# Editing an antibody Fv against TFB5

The target is the fungal general transcription and DNA repair factor IIH subunit TFB5.

Target sequence: MLTPVDATGVLVQCDPSIKAIINKIDAARNDFIVEDLDDETVLIKETKMAELKERLKEELRDTVKEAEESESD

Starting Fv, numbered sequentially along its heavy (H:) and light (L:) chains: VH: QVQLQESGPGLVKPSETLSLTCTVSGFSVTSADLHWVRQAPGKGLEWLGVIDMEGIILYNTPFTSRLTISVDTSKNQFSLKLSSVTAADTAVYYCAREEDSALDHWGQGTLVTVSS VL: EIVLTQSPDFQSVTPKEKVTITCRASQSVGHRLHWYQQKPDQSPKLLIKHATELESGIPSRFSGSGSGTDFTLTINSLEAEDAATYYCQQTISSISTFGQGTKLEIK

Modelled complex:
């Protein structure tokens, strides 16, 4: 059962490949994940949700940018 | 030209599941953050949830136990299911596209009435 | 939860007057506040994003100001077509909220 202090979070649903990227982002300082619930669900600190979304966009954008740079005109 | 169009049954019985689909054109469902918003008759706008381009789904707190948002990329659609409905769920339901944090395109809305 | 409180709830106005609508947030939302116009029986329409940025195609008589907790939507020289309900929305939180709305009518 969640408590209102450090356990308060936003329930995130996503596929397993995105879940793995979230785990990668959290690995350095463990400052995003409140509770890892299952392969498609994770509880994220409410105050960190905006930052997590920005980090996810950067991770996915960097992957797309590398692919585009290999195809030049 | 970006377009969103809600569809689904206009009448739902209490305790059943409200199910709506938003069909989008002019962009791919995977290329924008997509939201559901509703408006009870004579009332204000209520944000329900979002699915983002990365596939992250978030729900407004009162709805976490009853609301499901999903996407069908092959049909270029995303959907809403709201279970265990009551008269309080009677509303116009909108789907909307996010650009730069704001909702820049909205569907025309569809009224769902919950009545015996 | 971030609560947005708009003022006034309702205002009857004369054409060509300046109209000011406020939105106050229960905690700072930075510049992540947006304004929408909803005419009767229509979908909401984005007017202003990020507190001050006029959306493409919106008349220049609309402007927005503020940051943090206090925001203002201004309509300079109101036109009859501006009779509508106006909503603010915050998107600083992952759980977005709207203000309760401000209805403008033409006298």
């Amino acid at each position: 059962m969640l408590t209102p202090v450090d356990a308060t979070g936003v329930l995130v649903q996503c596929d397993p490949s995105i879940k793995a990227i979230i785990n990668k982002i959290d690995a350095a300082r463990n400052d995003f994940i409140v509770e890892d619930l299952d392969d498609e669900t994770v509880l994220i600190k409410e105050t960190k949700m905006a930052e997590l979304k920005e980090r996810l966009k950067e991770e996915l954008r960097d992957t797309v940018k590398e692919a585009e740079e290999s195809e030049s005109d | 030209q970006v377009q969103l169009q809600e569809s689904g049954p206009g009448l739902v019985k209490p305790s059943e599941t409200l199910s709506l689909t938003c069909t989008v054109s002019g962009f791919s469902v995977t290329s924008a953050d997509l939201h559901w918003v509703r408006q009870a008759p004579g009332k204000g706008l209520e944000w329900l949830g979002v699915i983002d381009m990365e596939g992250i789904i978030l729900y407004n707190t009162p709805f976490t136990s009853r609301l499901t948002i999903s996407v069908d990329t092959s049909k270029n659609q995303f959907s809403l299911k709201l279970s265990s409905v009551t008269a309080a769920d009677t509303a116009v339901y909108y789907c909307a596209r996010e650009e730069d944090s704001a909702l820049d395109h909205w569907g025309q809305g569809t009224l769902v009435t919950v009545s015996s | 939860e971030i609560v947005l409180t708009q003022s006034p709830d309702f205002q009857s106005v004369t054409p060509k007057e300046k109209v000011t609508i406020t939105c106050r947030a229960s905690q700072s939302v930075g510049h992540r506040l947006h304004w929408y116009q909803q005419k009767p029986d229509q979908s909401p329409k984005l007017l202003i994003k990020h507190a001050t940025e006029l959306e493409s195609g919106i008349p220049s008589r609309f402007s927005g100001s503020g940051s943090g907790t206090d925001f203002t939507l201004t309509i300079n020289s109101l036109e009859a077509e501006d009779a509508a309900t106006y909503y603010c929305q915050q998107t600083i939180s992952s759980i977005s909220t709207f203000g309760q709305g401000t209805k403008l009518e033409i006298k």

All structures and binding changes described here are computational predictions, not experimental observations.

## H:I56->N

The first candidate makes the edit H:I56->N in CDR-H2 and scores far below the starting design, which remains the template for further edits. The isoleucine lies against target V12, C14, I18 and L56, a nonpolar patch drawn from strand, loop and helix. With asparagine, the model cannot place the antibody reliably. Because the two side chains are similar in size, the likely problem is a polar amide in surroundings that offer it few hydrogen bonds.

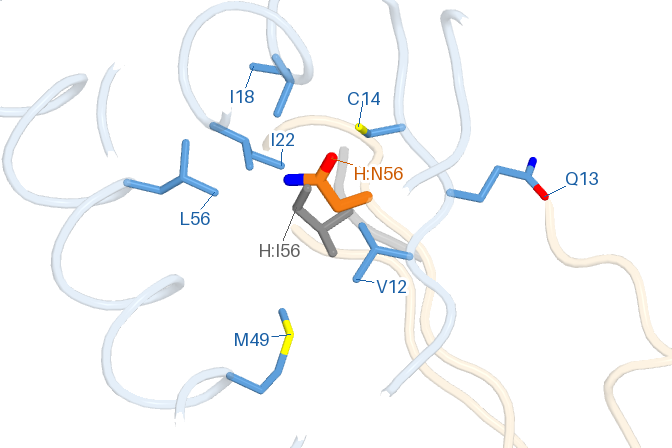
H:I56->N overlaid on the template's pose near target V12, C14, I18 and L56, with the old side chain in gray, the new one in orange and the target in blue. In every panel, a dashed line is a polar contact in that particular model; only those that persist from model to model count as bonds in the text.

## H:L58->F

Further along the same loop, H:L58->F leaves predicted binding essentially unchanged. Phenylalanine covers target V10, V12 and M49, just as leucine does, while neighboring H:Y59 gains a backbone hydrogen bond to target L11 and contact with Q13. The site apparently accommodates a larger hydrophobe without rewarding it, and the template keeps leucine.

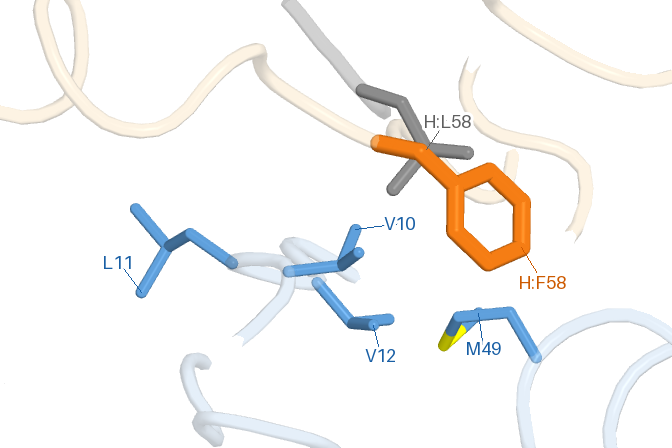
H:L58->F beside target V10, L11, V12 and M49.

## H:E54->M

The CDR-H2 edit H:E54->M brings a large predicted gain. Glutamate rests only against target L60, whereas methionine extends along the helical face formed by K53, L56, K57 and L60. Its flexible, nonpolar chain plausibly suits both the leucines and the hydrocarbon stems of the lysines. Elsewhere, H:D52 forms a salt bridge with target K53 and H:Y59 meets Q13, although H:I56 loses target I18 and H:L58 loses M49. This candidate becomes the template.

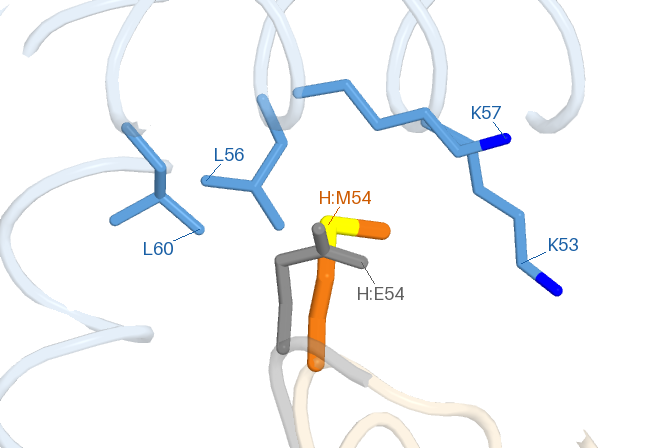
H:E54->M with target K53, L56, K57 and L60.

## H:G55->Y

For the adjacent edit H:G55->Y, the predicted effect is strongly negative. Tyrosine, like glycine, only grazes target Q13 and C14, but its neighbors shift: H:M54 loses target K53, and H:I56 trades V12 and C14 for I18. New contacts from H:L58 to target M49 and from L:I95 to V10 do not compensate. Glycine, which is retained, may allow a loop shape that seats the residues on either side.

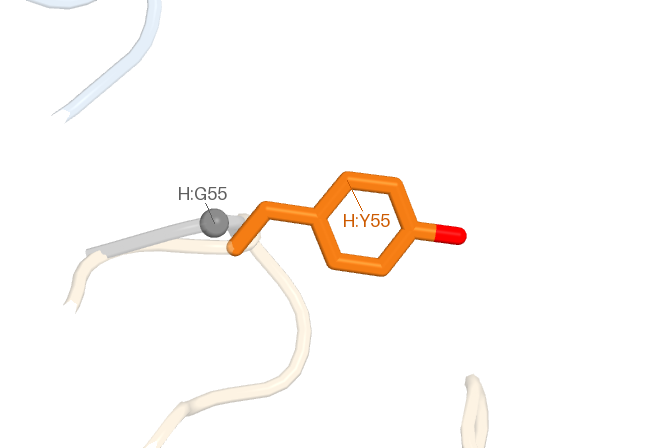
H:G55->Y, with no target residue near enough to be drawn.

## H:I56->Y

The candidate carrying H:I56->Y scores far below the template. Isoleucine here nestles against target V12, C14 and L56, and replacing it leaves no trustworthy model of the complex. A rigid ring tipped with a hydroxyl is probably too large for the space between the target's strand and helix.

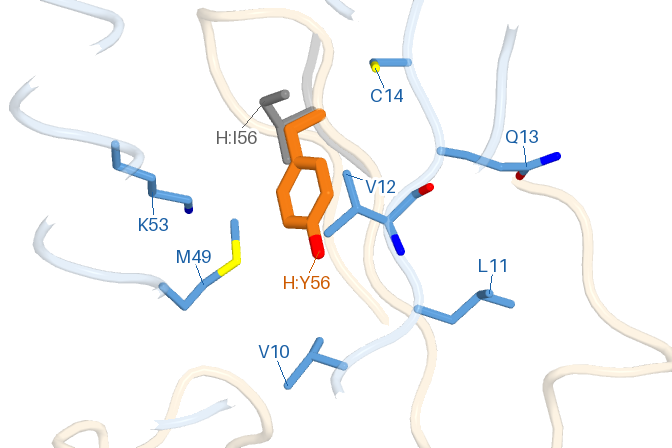
H:I56->Y overlaid on the template's pose near target V12, C14, M49 and K53.

## H:M54->Y

A large predicted loss follows from H:M54->Y. Tyrosine still reaches target L56, K57 and L60, but it gives up methionine's contact with K53, and the salt bridge from H:D52 to that lysine also disappears. H:L58 regains target M49, to little avail. The ring seems less able than a flexible chain to follow the helix surface, so methionine stays.

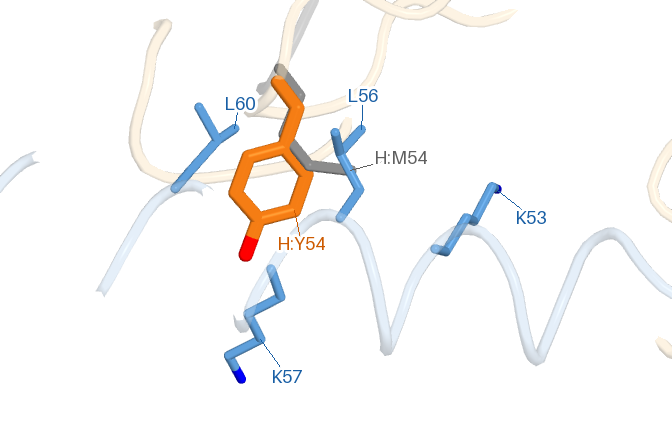
H:M54->Y alongside target K53, L56, K57 and L60.

## H:L58->H

With H:L58->H, the candidate scores far below the template. Leucine leans on V12 of the target strand, while the histidine variant has no dependable bound arrangement. Since phenylalanine is tolerated here in the starting design, the polarity of the imidazole is a likelier cause than its ring shape.

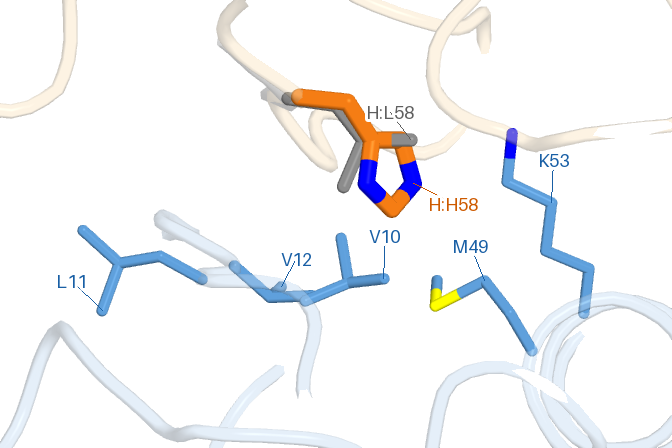
H:L58->H superimposed on the template's pose near target V10, V12 and M49.

## H:I56->V

The predicted effect of H:I56->V is negative. Valine is shorter by one carbon, and firm contact with target V12, C14 and L56 gives way to glancing contact with these and nearby residues. Although H:L58 picks up target M49, valine appears to leave its own site underfilled, and the edit is dropped.

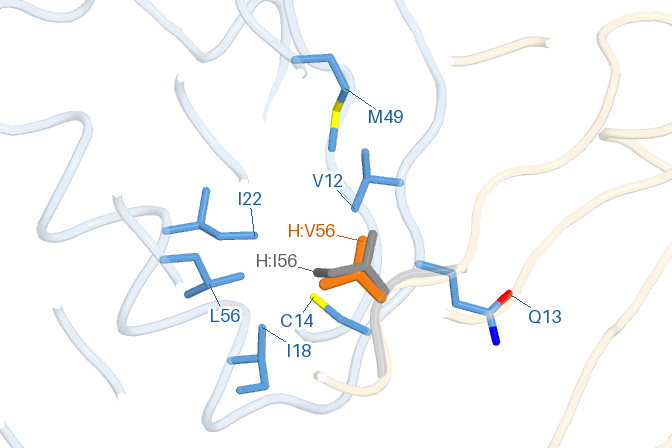
H:I56->V among target V12, C14, I18 and L56.

## H:M54->Q, H:G55->V, H:I56->V and H:I57->T

This candidate rewrites a stretch of CDR-H2 with H:M54->Q, H:G55->V, H:I56->V and H:I57->T, and the result is a large predicted loss. In the template, the stretch spans the target helix from K53 to L60 and the patch around V12 and C14, and H:I57 pairs its backbone with that of target Q13. The variant cannot be positioned with confidence. Reduced hydrophobic surface and the missing glycine may both contribute, but only H:I56->V has been shown to be unfavorable alone. None of the edits is kept.

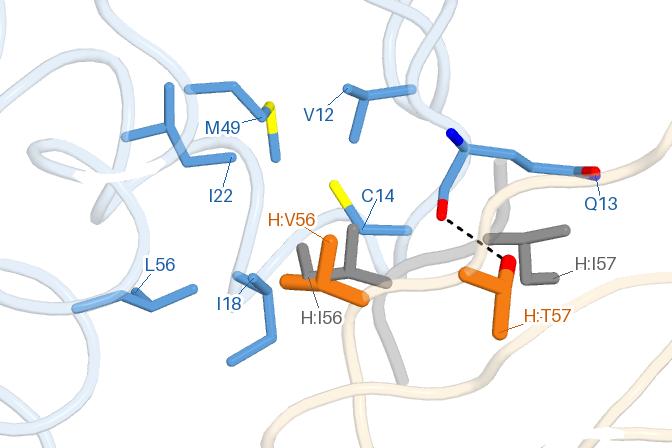
H:I56->V and H:I57->T near target V12, Q13, C14 and L56.

## H:I56->L

The isomeric edit H:I56->L scores above the template and is carried forward. Leucine touches the same target residues as isoleucine, V12, C14 and L56, while H:L58 loses its contact with V12. These contacts do not explain the gain. Moving the branch point away from the backbone may simply let the same nonpolar volume fit more comfortably.

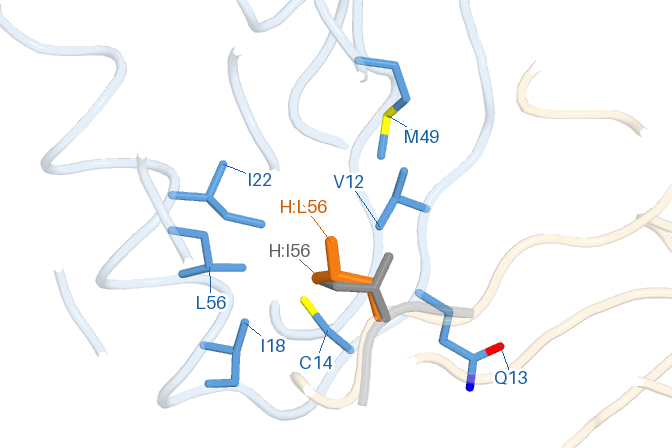
H:I56->L surrounded by target V12, C14, I18 and L56.

## H:L58->K

The predicted effect of H:L58->K is strongly negative. In the current template, leucine sits against target V10 and M49; with lysine, no reliable complex emerges. As with histidine, the probable cost is taking a polar group, here a charged one, out of water and placing it on a nonpolar surface.

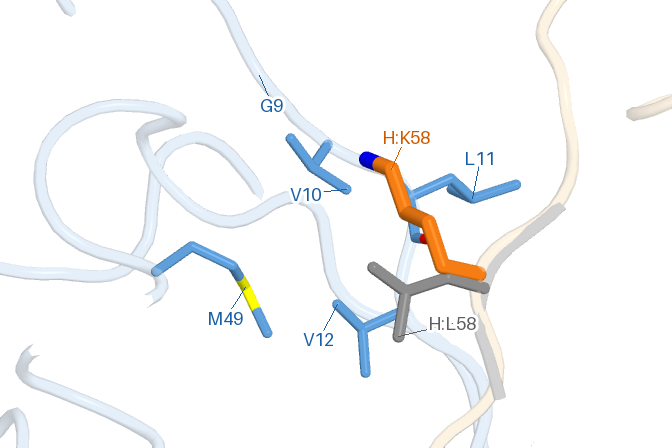
H:L58->K overlaid on the template's pose near target V10, V12 and M49.

## H:L56->W

Introducing tryptophan through H:L56->W produces a large predicted loss. Leucine's fit against target V12, C14 and L56 is replaced by an uncertain placement of the antibody. Together with the tyrosine result, this suggests a size limit that hydrophobicity cannot overcome, and leucine remains.

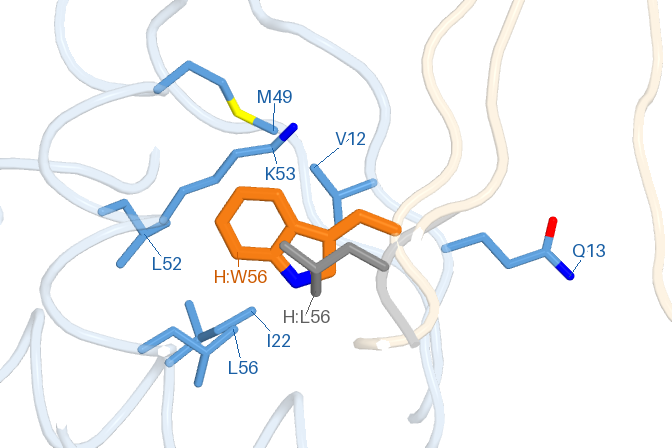
H:L56->W with target V12, I22, M49, L52 and L56.

## H:D52->Q, H:L58->M, H:Y59->R and L:S93->N

The CDR-H2 edits H:D52->Q, H:L58->M and H:Y59->R, joined by L:S93->N in CDR-L3, together score below the template. H:Q52 and L:N93 settle against target K53 and E46 respectively, which their predecessors only brush. H:M58 touches target V12 and M49 instead of V10 and M49, and H:D33 gains a salt bridge to K53.

On the other hand, H:R59 lacks tyrosine's hydrogen bond to target Q13, and H:M54 comes away from K53. These losses may outweigh the new contacts, though no single edit can be blamed. The whole set is discarded.

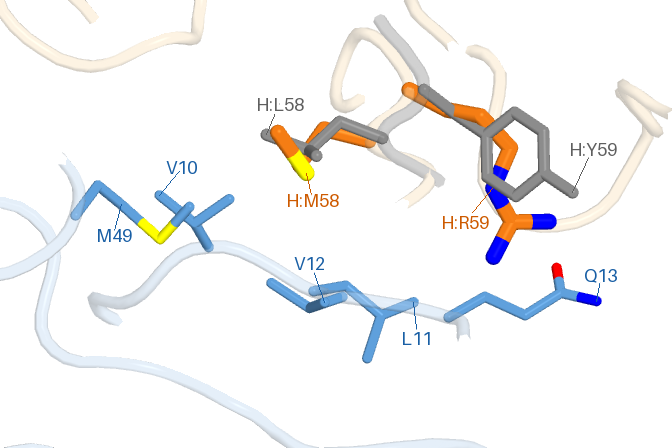
H:L58->M and H:Y59->R beside target V10, L11, V12, Q13 and M49.

## H:M53->E

On its own, H:M53->E in CDR-H2 scores about level with the template and is not adopted. Neither methionine nor glutamate makes lasting contact with the target, which is consistent with the added charge having little effect.

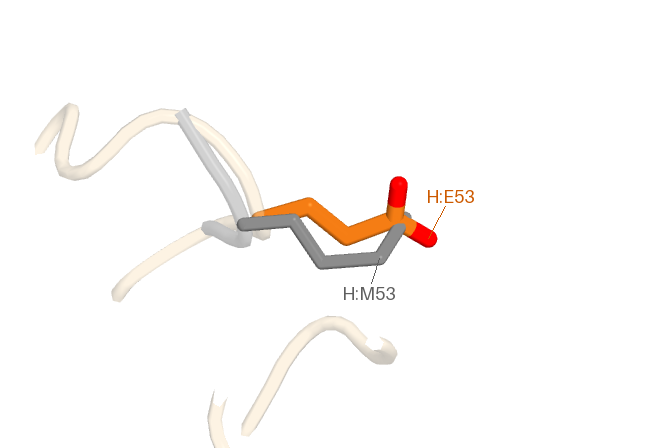
H:M53->E, with no target residue within drawing range.

## H:L34->N, H:M53->E, H:L58->I and L:I92->F

Combining H:L34->N in CDR-H1, H:M53->E and H:L58->I in CDR-H2, and L:I92->F in CDR-L3 yields a predicted gain, and all four enter the template. H:E53 now forms a salt bridge with target K57. H:I58 keeps leucine's contact with target V10 but not with M49, and the other two positions have no stable target contact before or after.

The salt bridge is a tempting explanation, yet H:M53->E alone neither forms it nor helps. The accompanying edits may reposition the loop or contribute independently, so the gain belongs to the combination.

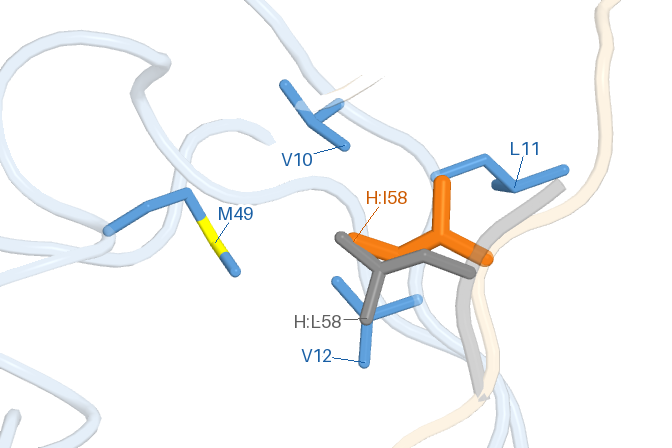
H:L58->I next to target V10, L11, V12 and M49.

## H:E53->W, H:M54->L, H:Y59->T and L:S94->Y

For H:E53->W, H:M54->L and H:Y59->T together with the CDR-L3 edit L:S94->Y, the predicted effect is neutral. H:W53 lies against target K57 in place of the salt bridge, and H:L54 holds K53, L56 and K57 but falls short of L60. H:T59, like tyrosine, only skims target Q13. L:Y94 contacts target V10, E46 and M49, whereas serine touches V10 and makes a backbone hydrogen bond to E46. Added packing may offset the lost interactions, and the template stands.

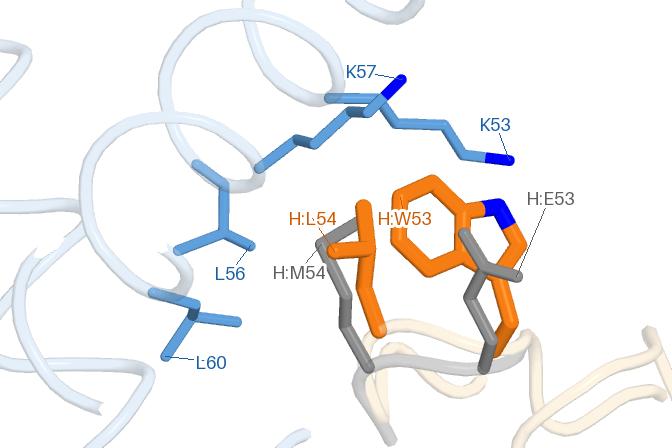
H:M54->L and H:E53->W with target K53, L56, K57 and L60.

## H:M54->D

The edit H:M54->D gives a predicted loss. Aspartate forms a salt bridge with target K57 and still touches L56 and L60, but no longer reaches K53. An ion pair that competes with water seems a poor exchange for methionine's broad nonpolar contact, in keeping with methionine's earlier advantage over glutamate.

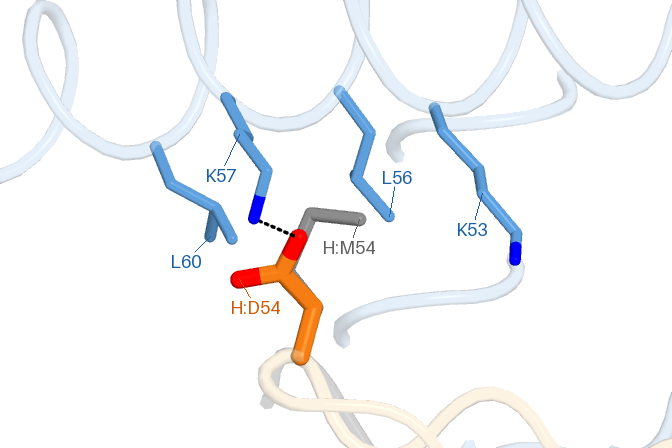
H:M54->D near target K53, L56, K57 and L60.

## H:S31->D, H:M54->L, L:R32->Y and L:E53->T

The candidate with H:S31->D, H:M54->L, L:R32->Y and L:E53->T shows no appreciable predicted change and is not taken forward. The edited positions in CDR-H1, CDR-L1 and CDR-L2 make no persistent contact with the target in either form. H:L54 again retains target K53, L56 and K57 while losing L60. Leucine thus looks like a workable substitute for methionine, although it is never tested alone.

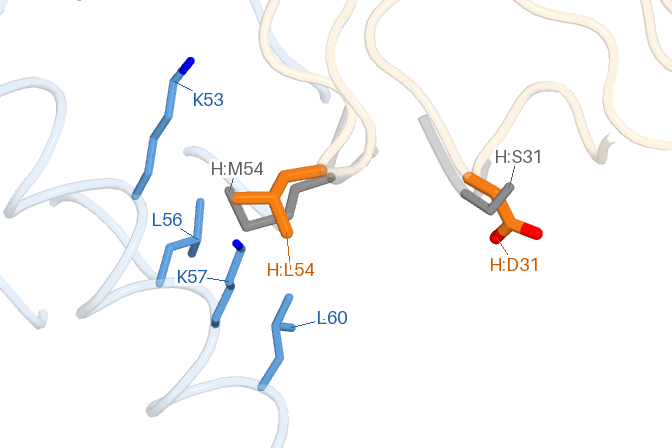
H:M54->L and H:S31->D, shown with target K53, L56, K57 and L60.

## The resulting design and what the predictions favor

The best design overall carries H:L34->N, H:M53->E, H:E54->M, H:I56->L, H:L58->I and L:I92->F. It scores far above the starting Fv, and its interface is modelled with confidence.

Final sequence: VH: QVQLQESGPGLVKPSETLSLTCTVSGFSVTSADNHWVRQAPGKGLEWLGVIDEMGLIIYNTPFTSRLTISVDTSKNQFSLKLSSVTAADTAVYYCAREEDSALDHWGQGTLVTVSS VL: EIVLTQSPDFQSVTPKEKVTITCRASQSVGHRLHWYQQKPDQSPKLLIKHATELESGIPSRFSGSGSGTDFTLTINSLEAEDAATYYCQQTFSSISTFGQGTKLEIK

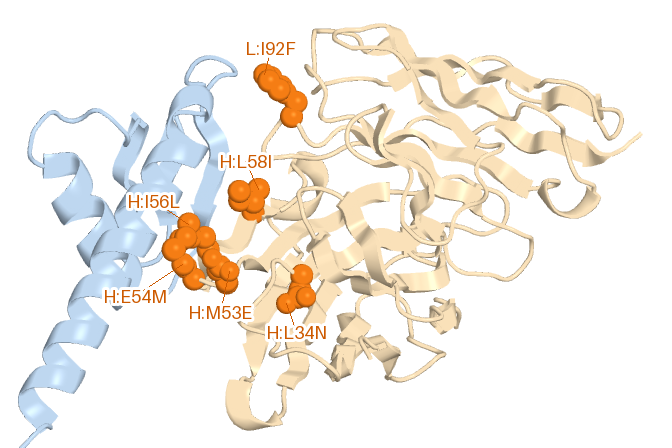
The final complex, with the target in pale blue, the binder in pale orange and side chains that differ from the start as orange spheres.

CDR-H2 carries most of the predicted interface. H:M54 covers the target helix at K53, L56, K57 and L60, H:L56 fits against V12, C14 and L56, and H:I58 rests on V10. Between them, H:I57 pairs its backbone with target Q13. Further support comes from the salt bridge between H:E53 and target K57, from framework H:T64 on L11, and from L:S94 at V10 and E46.

The predictions favor a flexible nonpolar side chain at H:54, with methionine best supported and leucine a plausible alternative, over acidic residues or tyrosine. They favor keeping glycine at H:55. At H:56 they prefer leucine to isoleucine, and penalize smaller valine, polar asparagine and bulky aromatics. H:58 accepts leucine, phenylalanine or, in combination, isoleucine, but not histidine or lysine. Glutamate at H:53 accompanies a gain only alongside other edits. Overall, the favored binder presents well-fitted hydrophobic side chains to the target's strand and helix, preserves the backbone pairing, and keeps charged and polar side chains out of H:54, H:56 and H:58.